# Shaping a minibinder for a Bifidobacterium DUF3846 protein

A lone arginine stands out among the largely hydrophobic residues of the binding site on this DUF3846 domain-containing protein from Bifidobacterium. The site combines a β-strand with neighboring helices, and the design facing it is a 63-residue minibinder. None of these binders has been made or assayed, so every structure and outcome here is computed.

Target sequence: MKAYVYDATTQQAHVEEFEPEGALRMLQTAVGGCVECCTPDMLRVRNIDMWVNEECLLLDDAPFAFTVLVNNHPVPVFGNAVFTRVDEQGDTVGLTDGDLAVLEHMLA

Starting binder: PPRRKILLLVVPADVSEEEAERRADELLEQLGDDYEVKVVFLSPDGDDGEEAPPRVIWRRRRR

Backbone model:
Amino acid sequence: MKAYVYDATTQQAHVEEFEPEGALRMLQTAVGGCVECCTPDMLRVRNIDMWVNEECLLLDDAPFAFTVLVNNHPVPVFGNAVFTRVDEQGDTVGLTDGDLAVLEHMLA
Amino acid sequence: PPRRKILLLVVPADVSEEEAERRADELLEQLGDDYEVKVVFLSPDGDDGEEAPPRVIWRRRRR
Repeated sequence: MKAYVYDATTQQAHVEEFEPEGALRMLQTAVGGCVECCTPDMLRVRNIDMWVNEECLLLDDAPFAFTVLVNNHPVPVFGNAVFTRVDEQGDTVGLTDGDLAVLEHMLA
Repeated sequence: PPRRKILLLVVPADVSEEEAERRADELLEQLGDDYEVKVVFLSPDGDDGEEAPPRVIWRRRRR
């Protein structure tokens, strides 16, 4: 399965491969801590989740990544962001090639 | 100079460029002077892909 990771320190992104059983560990490793889902409005409609470090607002040194709209409000994102797809059961699954193309146009 | 901050504005692909630009300009007035808006037009049903990548436009605060 594939996820897309935006590294806020380098402002670069890459594809990360993961096994279904290892999804949470992959997310936690990529953001450097516990994860929170903070999905931009239009990506949520497309069944793409965005995961961030839940403690980033408590961290003084987290680099700015980008700002997105969540519930039509601008929300700044700090630290790394990881994108995955969600299925009909609400389970985290891998991004499609179409999803990756979209995210690369957004973030790369 | 420091790199400008980016607002990622993702809108439905059937929204006109004129409407998206107007929305981006409204957001830029709400945000600090150091922002740019990257507008990405997405199909909600997932038709975007390698063969039909999403359209992207950039907006910056007028001076």

The binder's first strand pairs with the target's strand at T67, while its second strand and the following loop lie against the helices. Each variant is compared with the baseline, the best design up to that point. Substitutions always refer to the binder.

1. Binder I6, in the first strand, pairs with target T67 through its backbone. What does I6->R do to the predicted strength of the complex? It strengthens it. R6 keeps the pairing and adds a hydrogen bond to the backbone of target A108, as does binder K38. A long, positive side chain probably suits the exposed oxygens at the target's C-terminus, which isoleucine cannot bond to. This variant becomes the baseline.

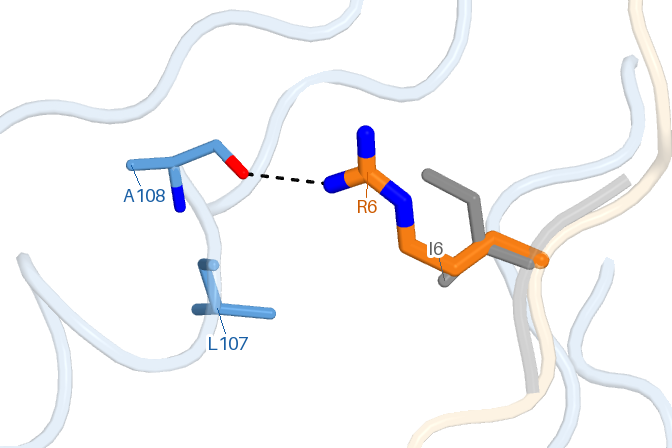
I6->R near target L107 and A108, with the old side chain in gray, the new one in orange and target residues in blue. Here and below, any dashes link polar atoms that lie close in one sampled model; a bond that most other predictions lack is treated as absent in the text.

2. Binder L27, in the helix, rests against target L69. Is the L27->Y version expected to be a better binder than the baseline? No, they are on par. The ring keeps that contact and reaches target P74, and binder L7 picks up target V68, but binder R23 loses its hydrogen bond to target N72. The gains and the loss may cancel, and L27 stays.

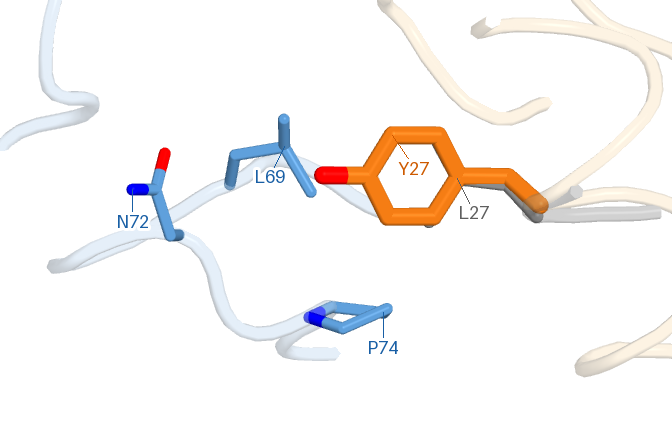
L27->Y beside target L69, N72 and P74.

3. Binder K38, in the second strand, hydrogen-bonds to the backbone of target H105, M106 and A108. Binder Q30 in the helix grazes target P74, and loop residue P44 grazes target V45 and R46. With Q30->F, K38->L and P44->E, is less affinity predicted? Yes, far less, and no reliable pose emerges. Leucine cannot replace the lysine's bonds at the end of the target helix, a plausible cause, though the three substitutions are not separated.

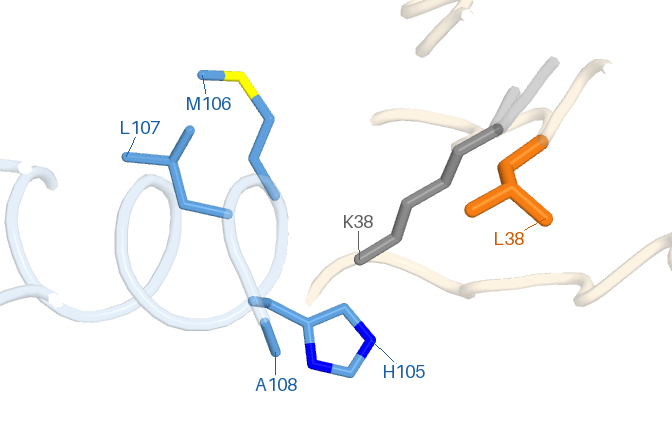
K38->L, laid onto the earlier design's pose, near target H105, M106, L107 and A108.

4. Binder L42, in the second strand, touches target R46 and V102, with P44 close by. True or false: the variant with L42->F and P44->L is modelled to bind less tightly. True. F42 contacts target M42 and R46 but leaves V102, while L44 meets target V45. The bond from binder R23 to target N72 also goes. The ring may fit poorly between the target's helices.

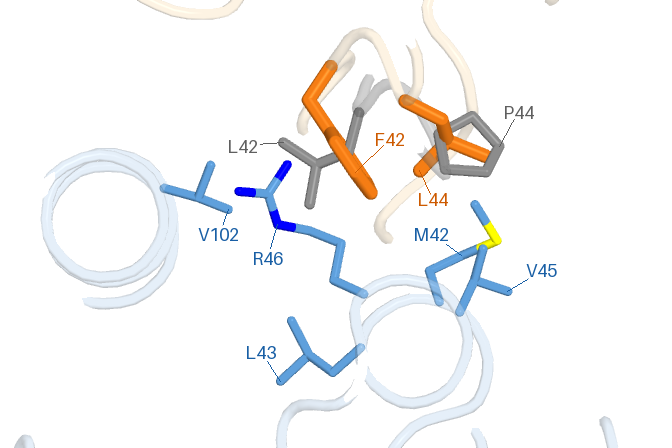
L42->F and P44->L among target M42, L43, V45, R46 and V102.

5. Binder L8, in the first strand, nestles against target F66, V68 and M106 and pairs with the backbone of T67. Binder loop residue S43 makes a backbone hydrogen bond with target R46. What is the net computed effect of L8->Y with S43->G? A large loss in binding, with no trustworthy placement of the binder. Tyrosine may be too bulky and polar for this hydrophobic spot, and glycine may also loosen the loop.

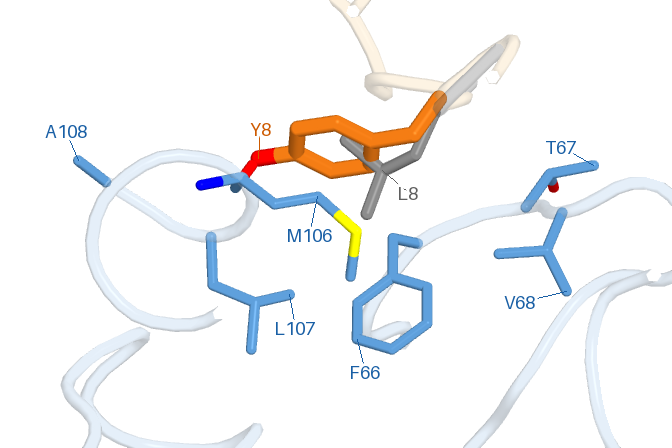
L8->Y, laid onto the earlier design's pose, with target F66, V68 and M106 among its neighbors.

6. Binder R3, near the N-terminus, brushes target Q11, the binder's helical E26 has no lasting contact, and its L42 touches target R46 and V102. Is the combination of R3->P, E26->A and L42->F predicted to help, hurt or be neutral? It hurts. P3 and A26 make no lasting contact, F42 keeps only target R46, and the binder's R23 bond is lost. Phenylalanine again gives up target V102, which casts suspicion on it without isolating it.

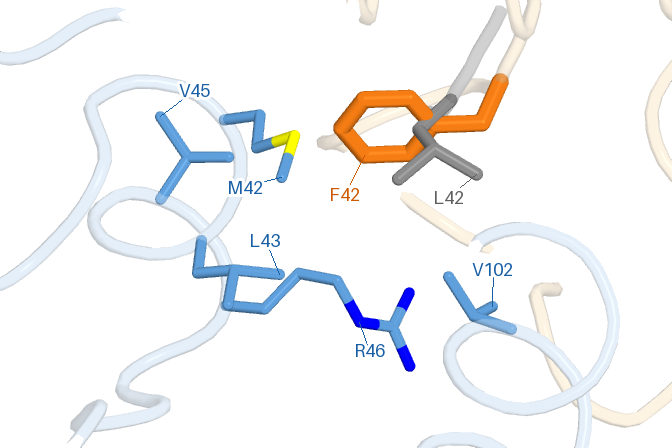
L42->F near target M42, R46 and V102.

7. Binder K5, early in the first strand, lies against target F64. What does K5->S do to the modelled complex? It weakens it greatly, leaving the pose uncertain. Lysine's long carbon chain can cover an aromatic ring while its charge stays in water, and serine is probably too short to do so.

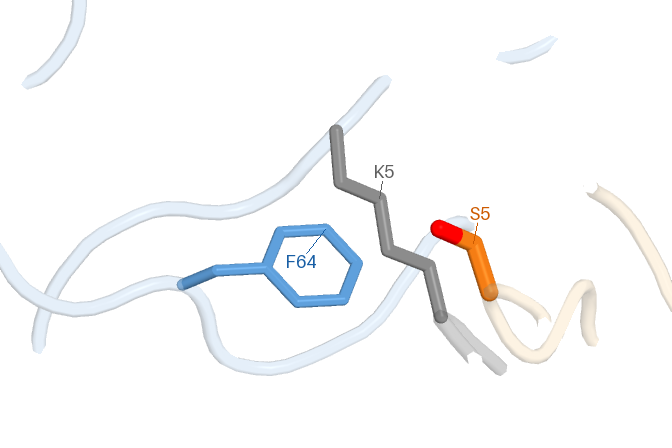
K5->S beside target F64.

8. Binder V11, in the first strand, skims target M42, and the binder's helical R23 hydrogen-bonds to target N72. Would V11->F and R23->K, together with P44->W in the lightly touching loop, make a better binder? No, the prediction is a poorer one. F11 still only skims M42, K23 keeps the bond, W44 rests on target V45 and R46, and binder L27 reaches target P74. These contacts do not explain the loss.

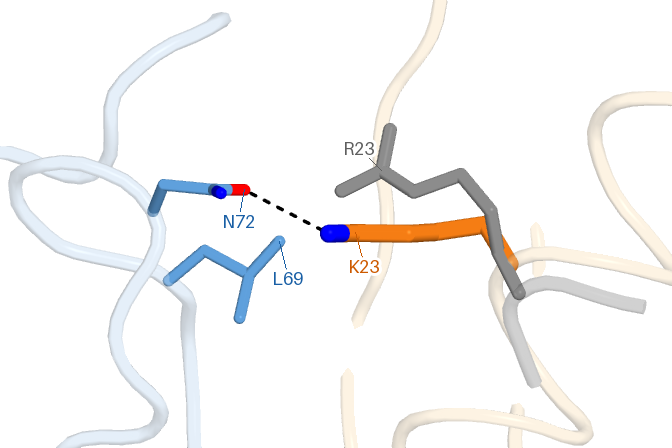
R23->K near target L69 and N72.

9. Binder L42 touches target R46 and V102, and binder P44 grazes V45 and R46. Is the variant with L42->V and P44->L expected to retain less affinity? No, it retains about the same and is not adopted. V42 keeps target V102 but loses R46, and L44 meets target V45. Elsewhere, binder R6 gains a bond to target L107 and binder L8 loses target V68. Variant 4 differs only in having F42, so this position appears to prefer an aliphatic side chain that stays on V102.

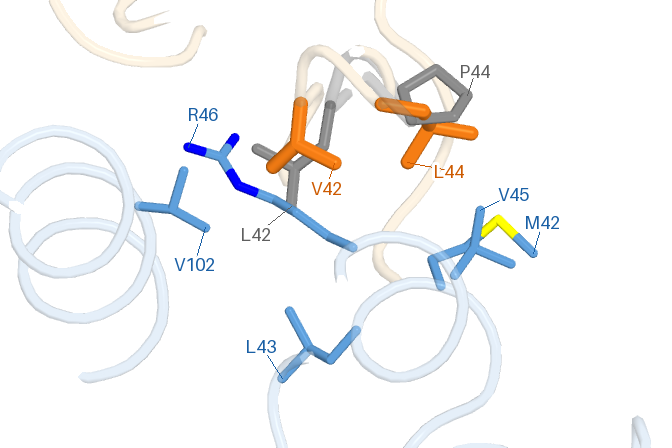
L42->V and P44->L among target M42, L43, V45, R46 and V102.

10. Binder Y35, in the second strand, both leans on target T67 and hydrogen-bonds to it. True or false: Y35->E lowers predicted binding. True, and by a wide margin, with no dependable pose. Glutamate can accept hydrogen bonds, but it probably cannot replace the ring's flat surface, and it brings a charge that is costly to bury.

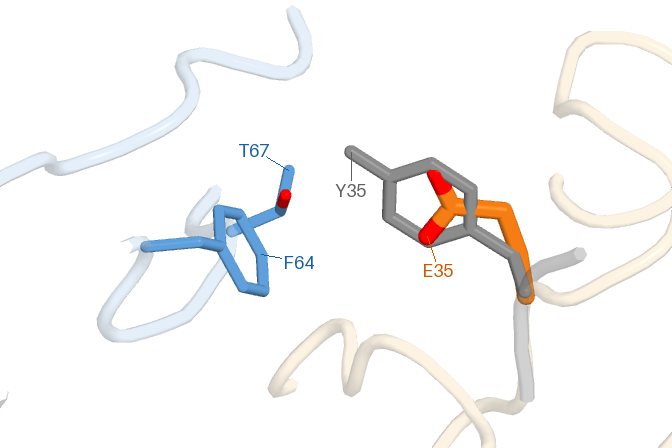
Y35->E near target F64 and T67.

11. Binder R6 pairs with target T67 and bonds to the backbone of A108, while binder V10, further along the strand, touches target M42 and M106. What is the net effect of R6->N with V10->I? A predicted loss in binding. N6 keeps the pairing but not the A108 bond, and I10 has the same partners as valine. Binder L42 gains target M42, while binder L8 loses target M106 and the R23 bond disappears. Asparagine's shorter reach is a likely cause, in line with variant 1, though I10 may contribute.

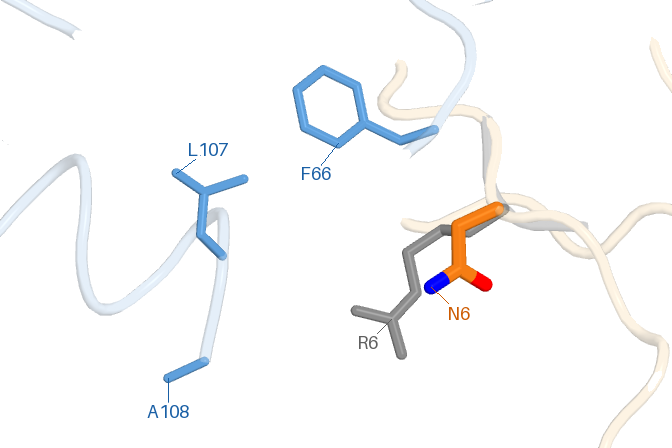
R6->N near target F66, L107 and A108.

12. Binder L8 fills the space between target F66, V68 and M106. How does L8->S rate in the prediction: helpful, harmful or neutral? Very harmful. S8 keeps the strand pairing, touches M106 and even bonds to its backbone, but it abandons F66 and V68. Binder K38 also loses its bond to target M106. New contacts from binder R6 and V40 do not compensate, which suggests that hydrophobic filling is what matters here.

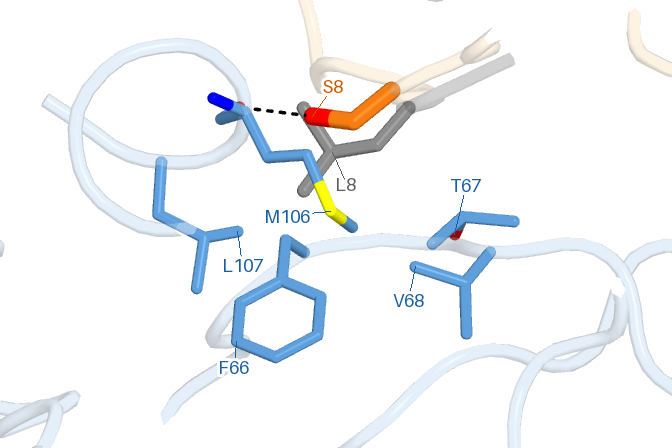
L8->S facing target F66, T67, V68, M106 and L107.

13. Binder R3 brushes target Q11, binder L8 supplies both packing and strand pairing, and binder L42 touches target R46 and V102. What do R3->L, L8->P and L42->I do to the computed strength of the complex? They weaken it sharply, and the binder finds no convincing position. Proline lacks a backbone NH and distorts strands, making P8 the leading suspect among the three.

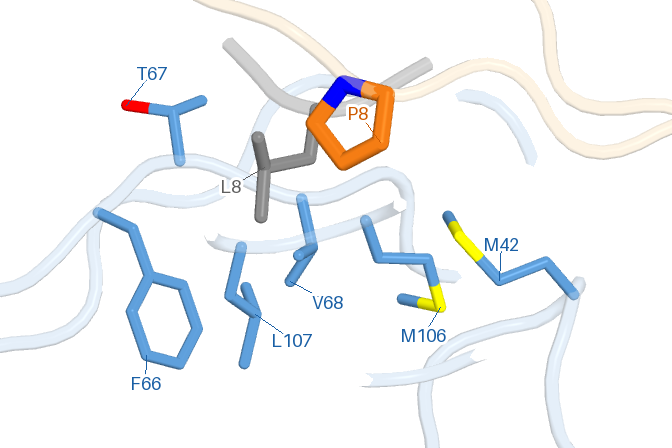
L8->P near target M42, F66, T67, V68 and M106.

14. Binder L8 sits against target F66, V68 and M106, and binder Y35 against target T67. Is the version with L8->M and Y35->Q predicted to be the better binder? No, it is far poorer, and its pose is unresolved. Losing the ring at binder position 35 could be enough, judging by variant 10, so methionine's share is unknown.

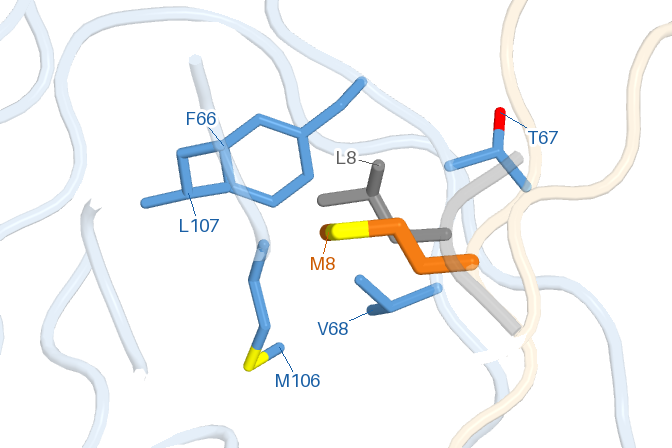
L8->M beside target F66, T67, V68 and M106.

15. Binder L8 occupies its hydrophobic niche, K38 bonds to the end of the target's last helix, and binder S43 has a backbone bond with target R46. Do L8->M, K38->F and S43->R leave less predicted affinity? Yes, much less, with no credible pose. Phenylalanine cannot make the lysine's hydrogen bonds, flexible methionine may fit less snugly than leucine, and R43 may repel target R46. Any of these could contribute.

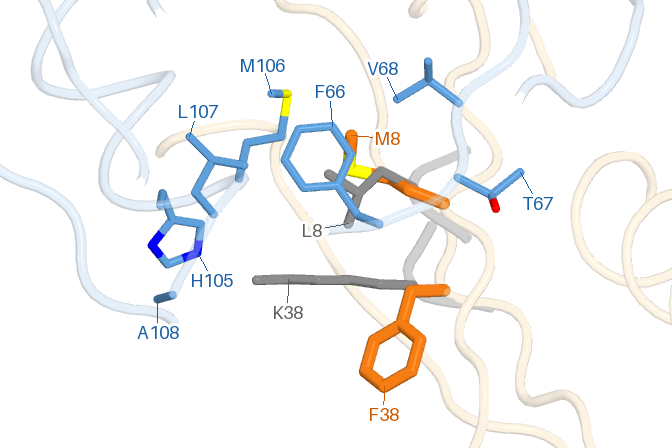
L8->M and K38->F, laid onto the earlier design's pose, near target F66, V68, H105, M106 and A108.

16. Binder L7, in the first strand, touches target T67, and binder loop residue G46 just reaches target R46. True or false: L7->Q with G46->D gives a looser modelled complex. True, far looser. Q7 keeps T67 and adds a bond to its backbone, but D46 forms no lasting contact despite the nearby arginine. Binder L8 gains target M42 and binder R6 bonds to target L107, yet both L8 and V10 lose target M106, and the binder's R23 bond goes. The strand may have shifted out of its best fit.

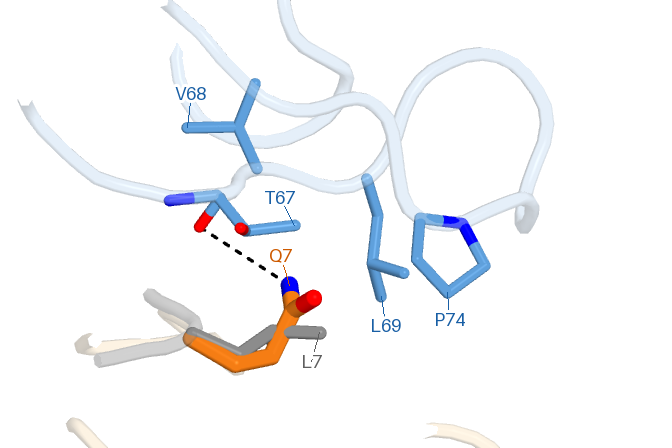
L7->Q near target T67, V68, L69 and P74.

17. Binder P12, at the end of the first strand, rests on target M42, and binder P44 grazes target V45 and R46. What is the net predicted effect of P12->A with P44->K? A loss in binding. Neither new residue holds a contact, and binder L8 loses target M106. Uncovering M42 may be the cost, as may giving up the stiffness of the prolines.

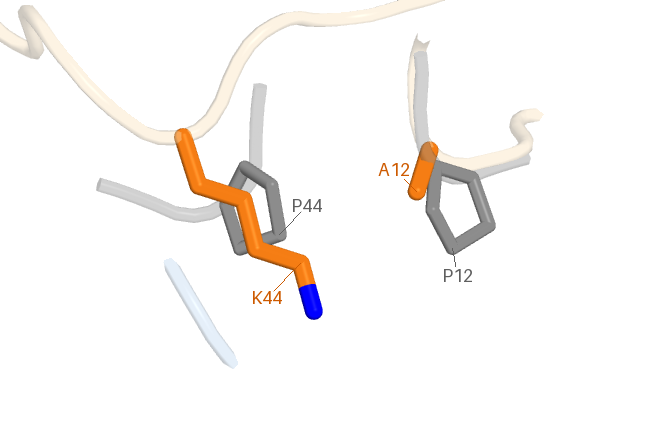
P44->K and P12->A, with the old binder laid onto the new pose and no target residue close enough to be drawn.

18. Binder V10 touches target M42 and M106, and binder G46 just reaches target R46. Should V10->L with G46->P be expected to help, hurt or be neutral? It helps. L10 keeps both methionines and extends to target L43, P46 settles against target R46, and binder L42 gains target M42. Leucine probably fills the space between the helices more fully, and proline may steady the loop, though their effects are not separated. Both enter the baseline.

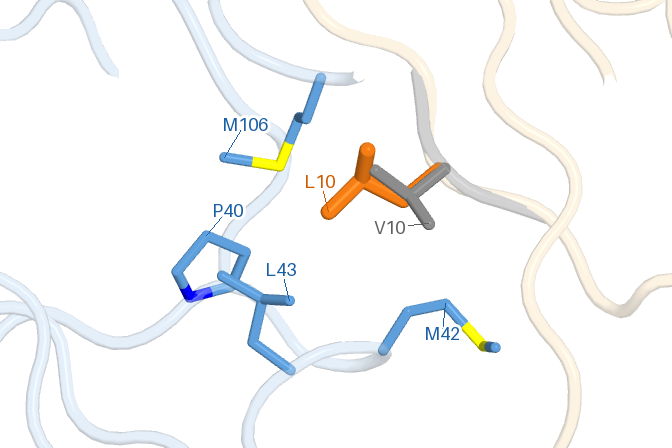
V10->L among target P40, M42, L43 and M106.

19. Binder S43 makes a backbone bond with target R46, while binder E17 in the helix and E50 in the loop have no lasting target contact. What do E17->D, S43->V and E50->N do to the predicted strength of the complex? They strengthen it. V43 only grazes R46, and D17 and N50 still make no lasting contact, so the contacts leave the gain unexplained. All three are kept.

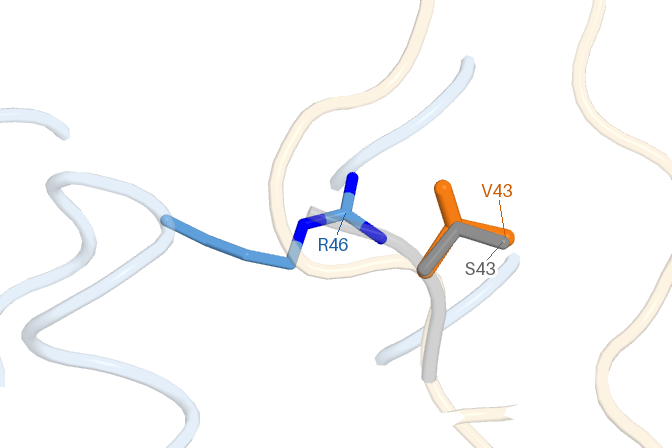
S43->V beside target R46.

Variant 19 is the best design overall, carrying I6->R, V10->L, E17->D, S43->V, G46->P and E50->N. It is predicted to bind far better than the starting design, with a confidently modelled interface.

Final binder: PPRRKRLLLLVPADVSDEEAERRADELLEQLGDDYEVKVVFLVPDPDDGNEAPPRVIWRRRRR

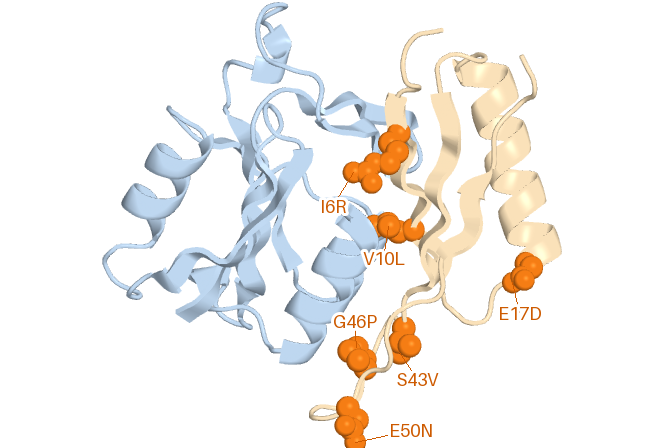
The whole final complex, with the target in pale blue, the binder in pale orange and side chains that differ from the start as orange spheres.

The predictions favor a binder strand that pairs with target T67 and presents aliphatic side chains to the hydrophobic surface beside it. Leucine at binder position 8 covers target F66, V68 and M106, and leucine at 10 reaches target M42, L43 and M106. Binder position 42 suits leucine or valine against target V102. At the other end of the site, the long side chain of binder K5 and the ring of Y35 cover target F64 and T67.

Around this core, the predictions favor long, positive side chains at binder positions 6 and 38, where they bond to the backbone at the target's C-terminus. The best design also retains L7 and P12 in its first strand, and meets the distinctive target R46 with packing from binder P46 and a salt bridge from binder E51.

The clearest things to avoid are a small polar residue at binder position 5 or 8, an acid at 35 and phenylalanine at 42. Proline or tyrosine at 8, hydrophobic residues at 38 and glutamine at 7 are also suspect, though each appears only alongside other substitutions. Extra contacts at the rim, or a new hydrogen bond bought at the cost of core packing, bring no dependable gain in predicted binding.